Tuning a minibinder against L-dopachrome isomerase

The target is L-dopachrome isomerase from the nematode family Panagrolaimidae, possibly a single domain of it. Its site combines two helical stretches with neighboring loops, and the binder is a 65-residue miniprotein with two helices. All structures here are modeled, so every effect on binding is a prediction, not a measurement.

Target sequence: MPVVVFSTDRQLPKEFDQKFVEFLGKTLNKPPENIFVKINDNQRLTLGGTQSPQGTAILEIKAVGIFNPVSNAEFSQKISEHLSEEIQIPPQRILIEFIDLNPSFVGKAGTTIEKLLSRQ

Starting binder: DEEDEDEARARYAYIRILNELEEILFRILRVLRRNGVPVPDSVIRKLRRALEFIRERRNELTADV

This is the structural model for those sequences.
């Protein structure tokens, strides 16, 4: 159950959302239907205090138990390549935060992820 | 339920262990690949299989959460 917050100053095409969720599912090895995505397009974003017509993106990717220095490097490469191909943002203007979640501190469906783990 | 809570903690601990093992095995394989000291191919293959198992198991346990 990843939670992804994607912010960009670009205006995103209509079909981006479904393509992005499918890409995230393959990359993170998660069913796409279990991925929460918040998309903030047309945002005021700066790098070093400047905006760019080439675009800027900031991602927060939150998940339980899949983030480590090795996998994060692989995730960063794949995600940056996908965004560069799909919306032409230079990799140098893409920042990704990987956030490991404690399942007892994440609520879903009226309970916690920790409780859902006991049901597996 | 106390039994459910113990089971959840055990599953999370197992997920954490598998995630740490993935990093460790990958780093070992990288060092062995760059090492000038010969390592038998059979050892490399066993380590790669272990890494694949760890990744698959971690991904399975985390798929629905």

Each round mutates the reference, the best binder so far.

Problem: Binder Ala63 hydrogen-bonds through its backbone to target Asn34. Does mutating alanine 63 to tyrosine help or harm predicted binding?

Solution: It helps in the model, and this becomes the reference. Tyr63 lies against target Asn29, Lys30 and Pro31, probably because its ring covers loop surface that a methyl cannot reach. Binder Asn19 also shifts a hydrogen bond from the backbone of target Phe67 to that of Gly65.

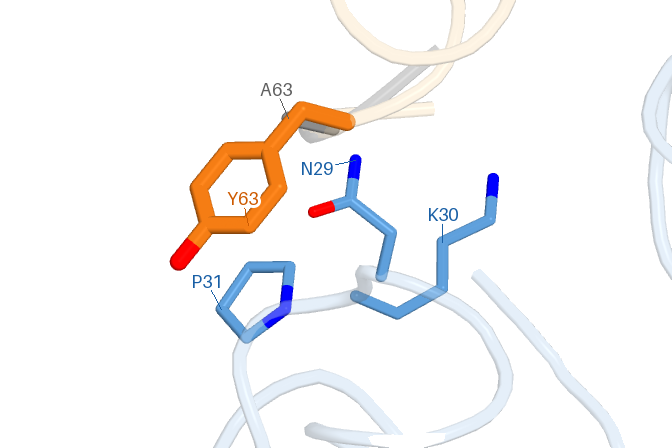
Alanine 63 to tyrosine beside target Asn29, Lys30 and Pro31, with the old side chain gray, the new one orange and target residues blue. Throughout, dashed lines are the polar contacts of just the one model drawn; only those that persist from model to model count as bonds in the text.

Problem: Binder Asp4 grazes target Ser118, and binder Arg9 grazes target Glu114. Do aspartate 4 to asparagine and arginine 9 to glutamine impair predicted binding?

Solution: No, it is left intact, and the reference stays. The new residues make the same glancing contacts, suggesting that neither charge contributes much here.

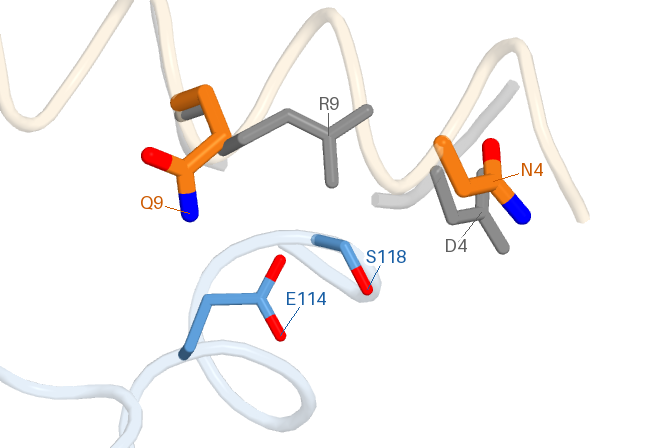
Aspartate 4 to asparagine and arginine 9 to glutamine near target Glu114 and Ser118.

Problem: Binder Asn19 hydrogen-bonds to target Asn68 and the Gly65 backbone, while binder Arg27 has no steady contact. With asparagine 19 to phenylalanine and arginine 27 to valine, is binding predicted to be better or worse?

Solution: Much worse; the model cannot place the binder reliably. Position 19 is the likelier cause, since a bulky phenyl ring cannot replace the amide's hydrogen bonds.

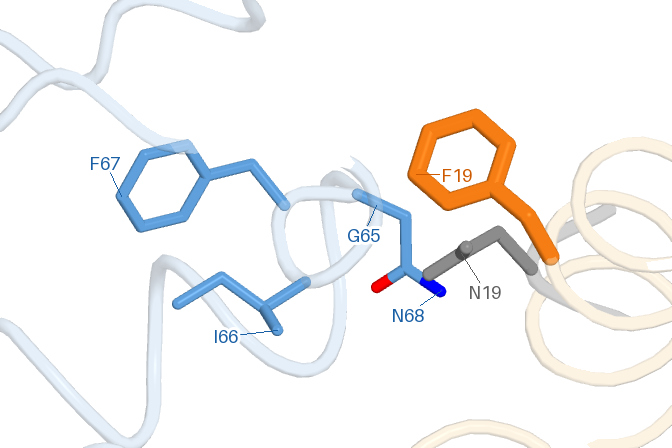
Asparagine 19 to phenylalanine beside target Gly65, Ile66, Phe67 and Asn68.

Problem: Binder Ala8 rests on target Glu114 and Ser118. Binder Thr62 touches target Gly65 and Ile66, and its backbone bonds to Lys30. Do alanine 8 to arginine and threonine 62 to serine help or harm predicted binding?

Solution: They harm it badly, leaving no dependable pose. Arginine may crowd the target helix, and serine lacks threonine's methyl for packing. Either could be responsible.

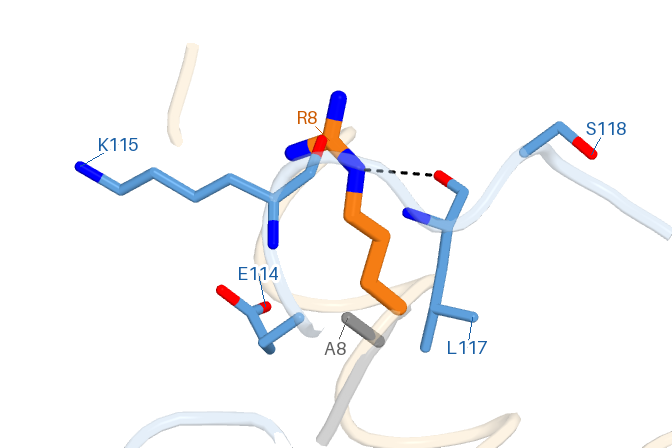
Alanine 8 to arginine beside target Glu114, Lys115, Leu117 and Ser118.

Problem: Binder Arg11 touches and hydrogen-bonds to target Leu117 and Gln120, while binder Arg27 has no lasting partner. Do arginine 11 to methionine and arginine 27 to methionine impair predicted binding?

Solution: No, it holds level, and the reference stays. Met11 only brushes Leu117 and Met27 finds no partner, so Arg11's hydrogen bonds appear dispensable.

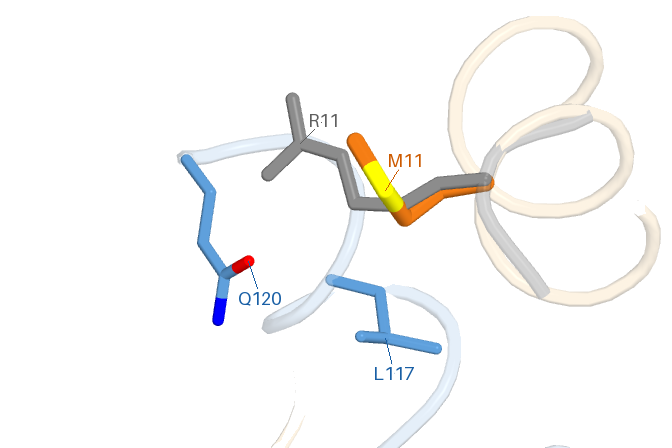
Arginine 11 to methionine near target Leu117 and Gln120.

Problem: Binder Glu5 forms a salt bridge with target Lys115, as binder Arg55 does with target Glu74. Would glutamate 5 to lysine with arginine 55 to histidine be expected to bind better or worse?

Solution: Worse; predicted binding drops steeply and the placement becomes uncertain. Lysine would face a like charge, and the shorter, mostly neutral histidine is a poor partner for Glu74.

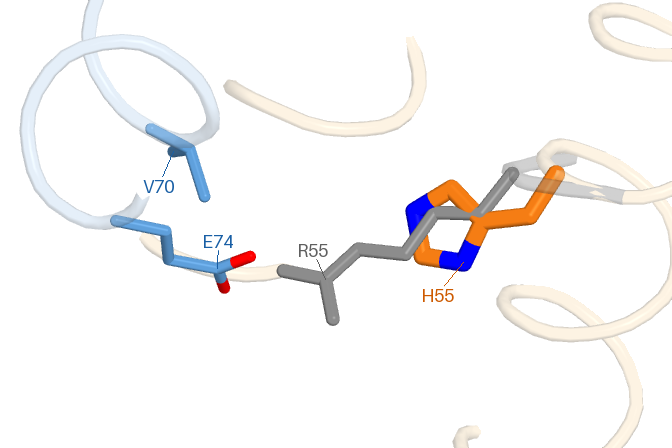
Arginine 55 to histidine, laid onto the reference pose, near target Val70 and Glu74.

Problem: Binder Phe26 leans on target Val70, and binder Arg27 lacks a steady contact. Do phenylalanine 26 to histidine and arginine 27 to tyrosine help or harm predicted binding?

Solution: Neither, really, so the reference stays. His26 still meets Val70, suggesting that either ring serves, and Tyr27 remains unengaged.

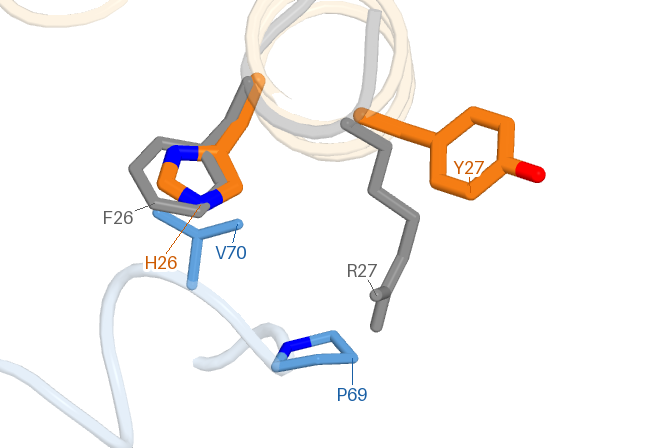
Phenylalanine 26 to histidine and arginine 27 to tyrosine, with target Pro69 and Val70.

Problem: Binder Glu5 and Arg55 pair with target Lys115 and Glu74, respectively. Do glutamate 5 to aspartate and arginine 55 to asparagine impair predicted binding?

Solution: Yes, severely, and no convincing complex forms. Aspartate keeps its charge with less reach, whereas asparagine loses both, which casts more suspicion on position 55.

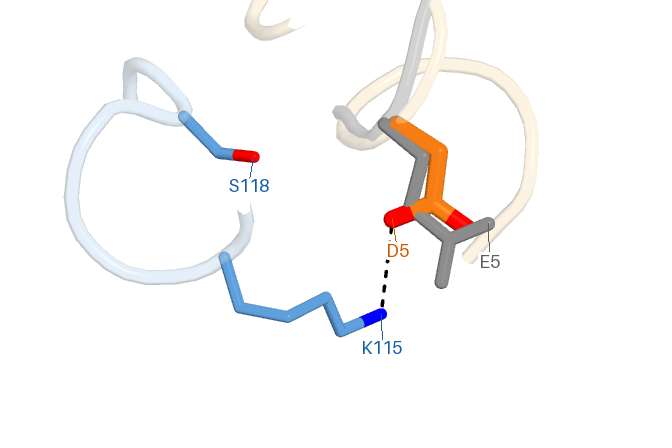
Glutamate 5 to aspartate near target Lys115 and Ser118.

Problem: Binder Asn19 bonds to target Gly65 and Asn68, and binder Thr62 sits against target Gly65 and Ile66. Should we expect better or worse binding from asparagine 19 to histidine with threonine 62 to glutamine?

Solution: Far worse in the model, which finds no trustworthy pose. Both replacements can hydrogen-bond, but they are larger and may not fit this loop.

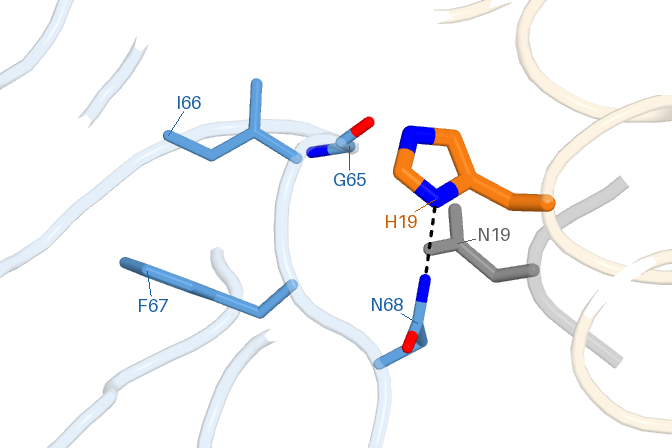
Asparagine 19 to histidine beside target Gly65, Ile66, Phe67 and Asn68.

Problem: Binder Ala8 contacts target Glu114 and Ser118, and binder Glu23 contacts target Pro69 and Val70. Do alanine 8 to serine and glutamate 23 to histidine help or harm predicted binding?

Solution: They harm it. Ser8 adds a hydrogen bond to the Glu114 backbone and His23 also reaches target Asn68, but binder Arg11 and Glu22 lose contacts. Extra bulk at either position may displace the helix.

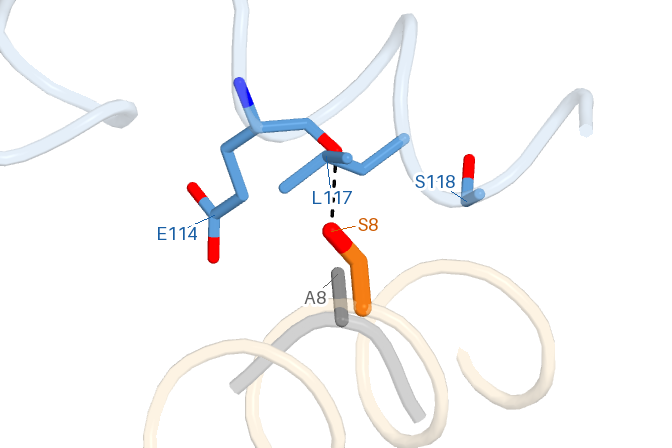
Alanine 8 to serine beside target Glu114, Leu117 and Ser118.

Problem: Binder Asn19 bonds to target Gly65 and Asn68, while binder Arg58 touches target Ile66 and bonds to its backbone. Do asparagine 19 to glutamine and arginine 58 to glutamine impair predicted binding?

Solution: Yes, greatly, and the pose is unresolved. An extra methylene may misplace the amide at 19, though losing Arg58 could also matter.

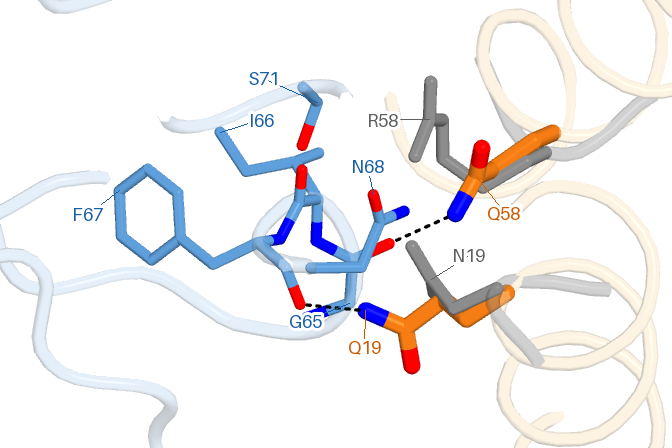
Asparagine 19 to glutamine and arginine 58 to glutamine near target Gly65 through Asn68 and Ser71.

Problem: Binder Asp4 just skims target Ser118. Does aspartate 4 to histidine give better or worse predicted binding?

Solution: Neither; it is about the same, and the reference stays. His4 makes fuller contact with Ser118, perhaps offset by contacts lost at binder Arg11 and Val65.

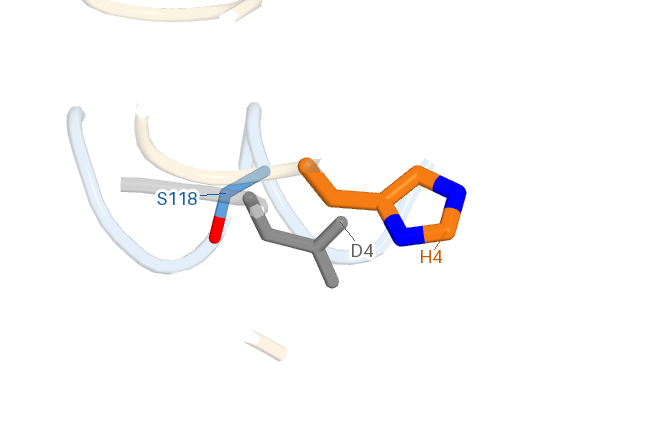
Aspartate 4 to histidine beside target Ser118.

Problem: Binder Asn19 bonds to target Gly65 and Asn68, and binder Arg55 pairs with target Glu74. Do asparagine 19 to methionine and arginine 55 to histidine help or harm predicted binding?

Solution: They harm it greatly, with no credible placement. Removing both the amide and the charge probably strips away polar anchors, though their shares cannot be separated.

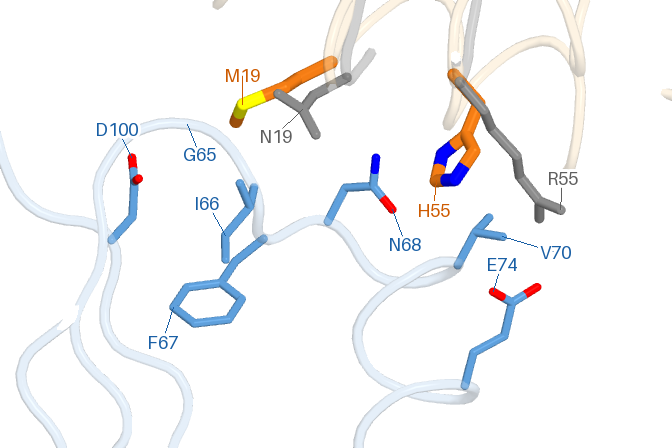
Asparagine 19 to methionine and arginine 55 to histidine near target Gly65 through Asn68, Val70, Glu74 and Asp100.

Problem: Binder Asp4 grazes target Ser118, and binder Ala8 rests on target Glu114 and Ser118. Do aspartate 4 to alanine and alanine 8 to glycine impair predicted binding?

Solution: No, they improve it, and both enter the reference. The new residues touch the target only lightly, but binder Glu5, Glu7 and Arg9 now settle against target Lys115, Ser118 and Glu114, respectively. Smaller residues plausibly let the helices draw closer.

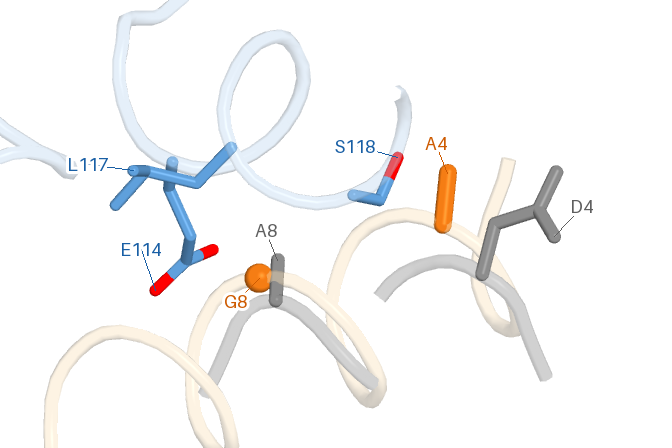
Aspartate 4 to alanine and alanine 8 to glycine near target Glu114, Leu117 and Ser118.

Problem: Binder Glu7 touches target Ser118, and binder Arg11 contacts target Leu117 and Gln120, bonding to their backbones. With glutamate 7 to isoleucine and arginine 11 to valine, is predicted binding better or worse?

Solution: Better, and both are carried forward. Ile7 rests on Ser118 and Val11 on Leu117. Compact nonpolar groups may suit this surface because they cost less to withdraw from water than charges do.

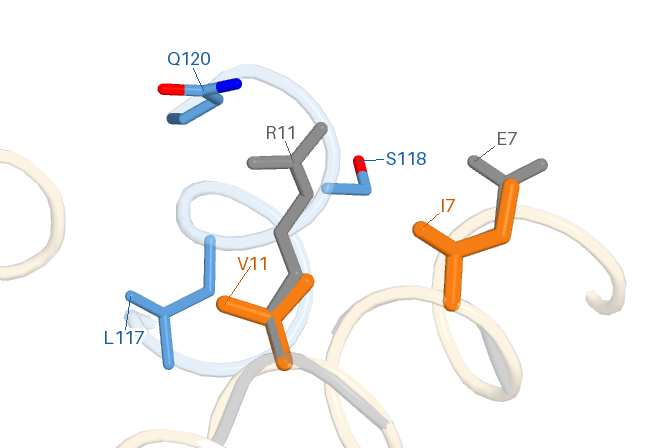
Glutamate 7 to isoleucine and arginine 11 to valine near target Leu117, Ser118 and Gln120.

Problem: Binder Ala4 brushes target Glu114, Lys115 and Ser118, and binder Arg9 now forms a salt bridge with Glu114. Do alanine 4 to arginine and arginine 9 to asparagine help or harm predicted binding?

Solution: They harm it sharply. Arg4 lands near target Arg119, inviting repulsion, while Asn9 touches Glu114 without the salt bridge. That bridge was absent when glutamine was tolerated at 9, so either mutation may contribute.

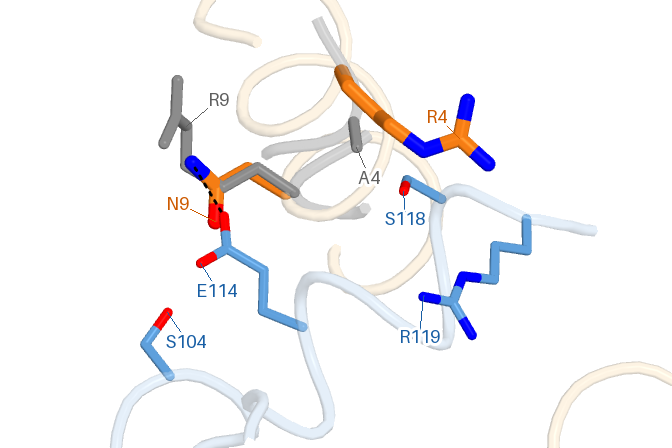
Alanine 4 to arginine and arginine 9 to asparagine near target Ser104, Glu114, Ser118 and Arg119.

Problem: Binder Glu5 touches target Lys115 and forms a salt bridge with it, and binder Glu23 lies on target Pro69 and Val70. Do glutamate 5 to alanine and glutamate 23 to valine impair predicted binding?

Solution: No, it improves, and both join the reference. Ala5 and binder Ala4 nestle against Lys115, while Val23 meets target Asn68 and Val70, probably a good nonpolar fit. The Glu5 bridge seems expendable, pointing further to Arg55 in the earlier paired losses.

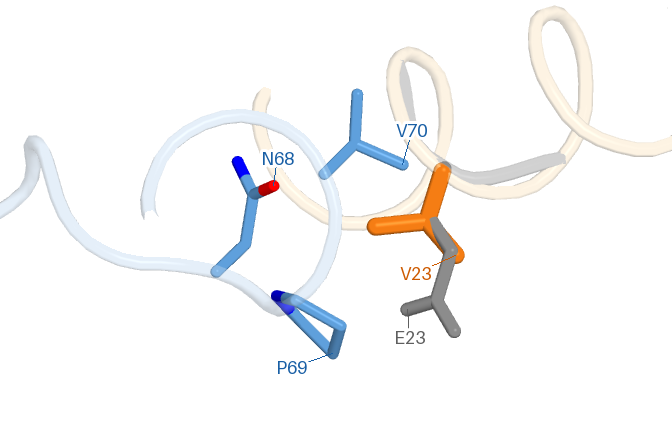
Glutamate 23 to valine beside target Asn68, Pro69 and Val70.

This reference is the best design overall, with a confidently modeled interface and much better predicted binding than the start. It carries Ala4, Ala5, Ile7, Gly8, Val11, Val23 and Tyr63.

Final binder: DEEAADIGRAVYAYIRILNELEVILFRILRVLRRNGVPVPDSVIRKLRRALEFIRERRNELTYDV

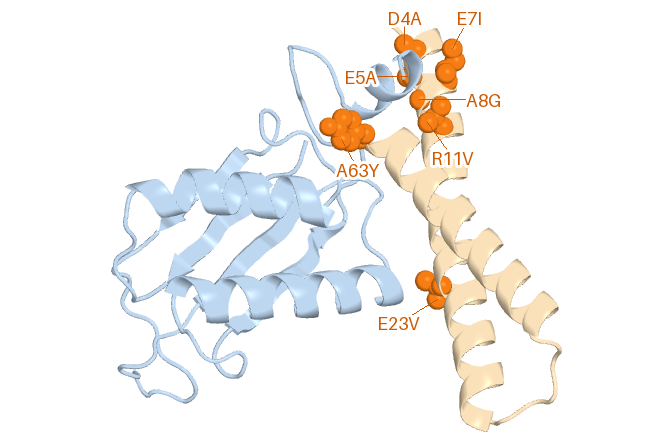
The final complex, with the target pale blue, the binder pale orange and side chains that differ from the start as orange spheres.

The predictions favor a short amide at binder position 19 for target Gly65 and Asn68, arginine at 55 for target Glu74, and keeping binder Arg58 and Thr62 against target Ile66. These preferences are inferred from paired mutations. Only tyrosine at 63, covering target Asn29 through Pro31, improves predicted binding as a lone change.

Along target Glu114 through Ser118, the models favor small binder residues at 4, 5 and 8, branched nonpolar ones at 7 and 11, and arginine at 9. Target Val70 suits valine at binder position 23 and a ring at 26. The predictions argue against bulk at 8 or 19, positive charge near target Arg119, and shorter, uncharged replacements for binder Arg55.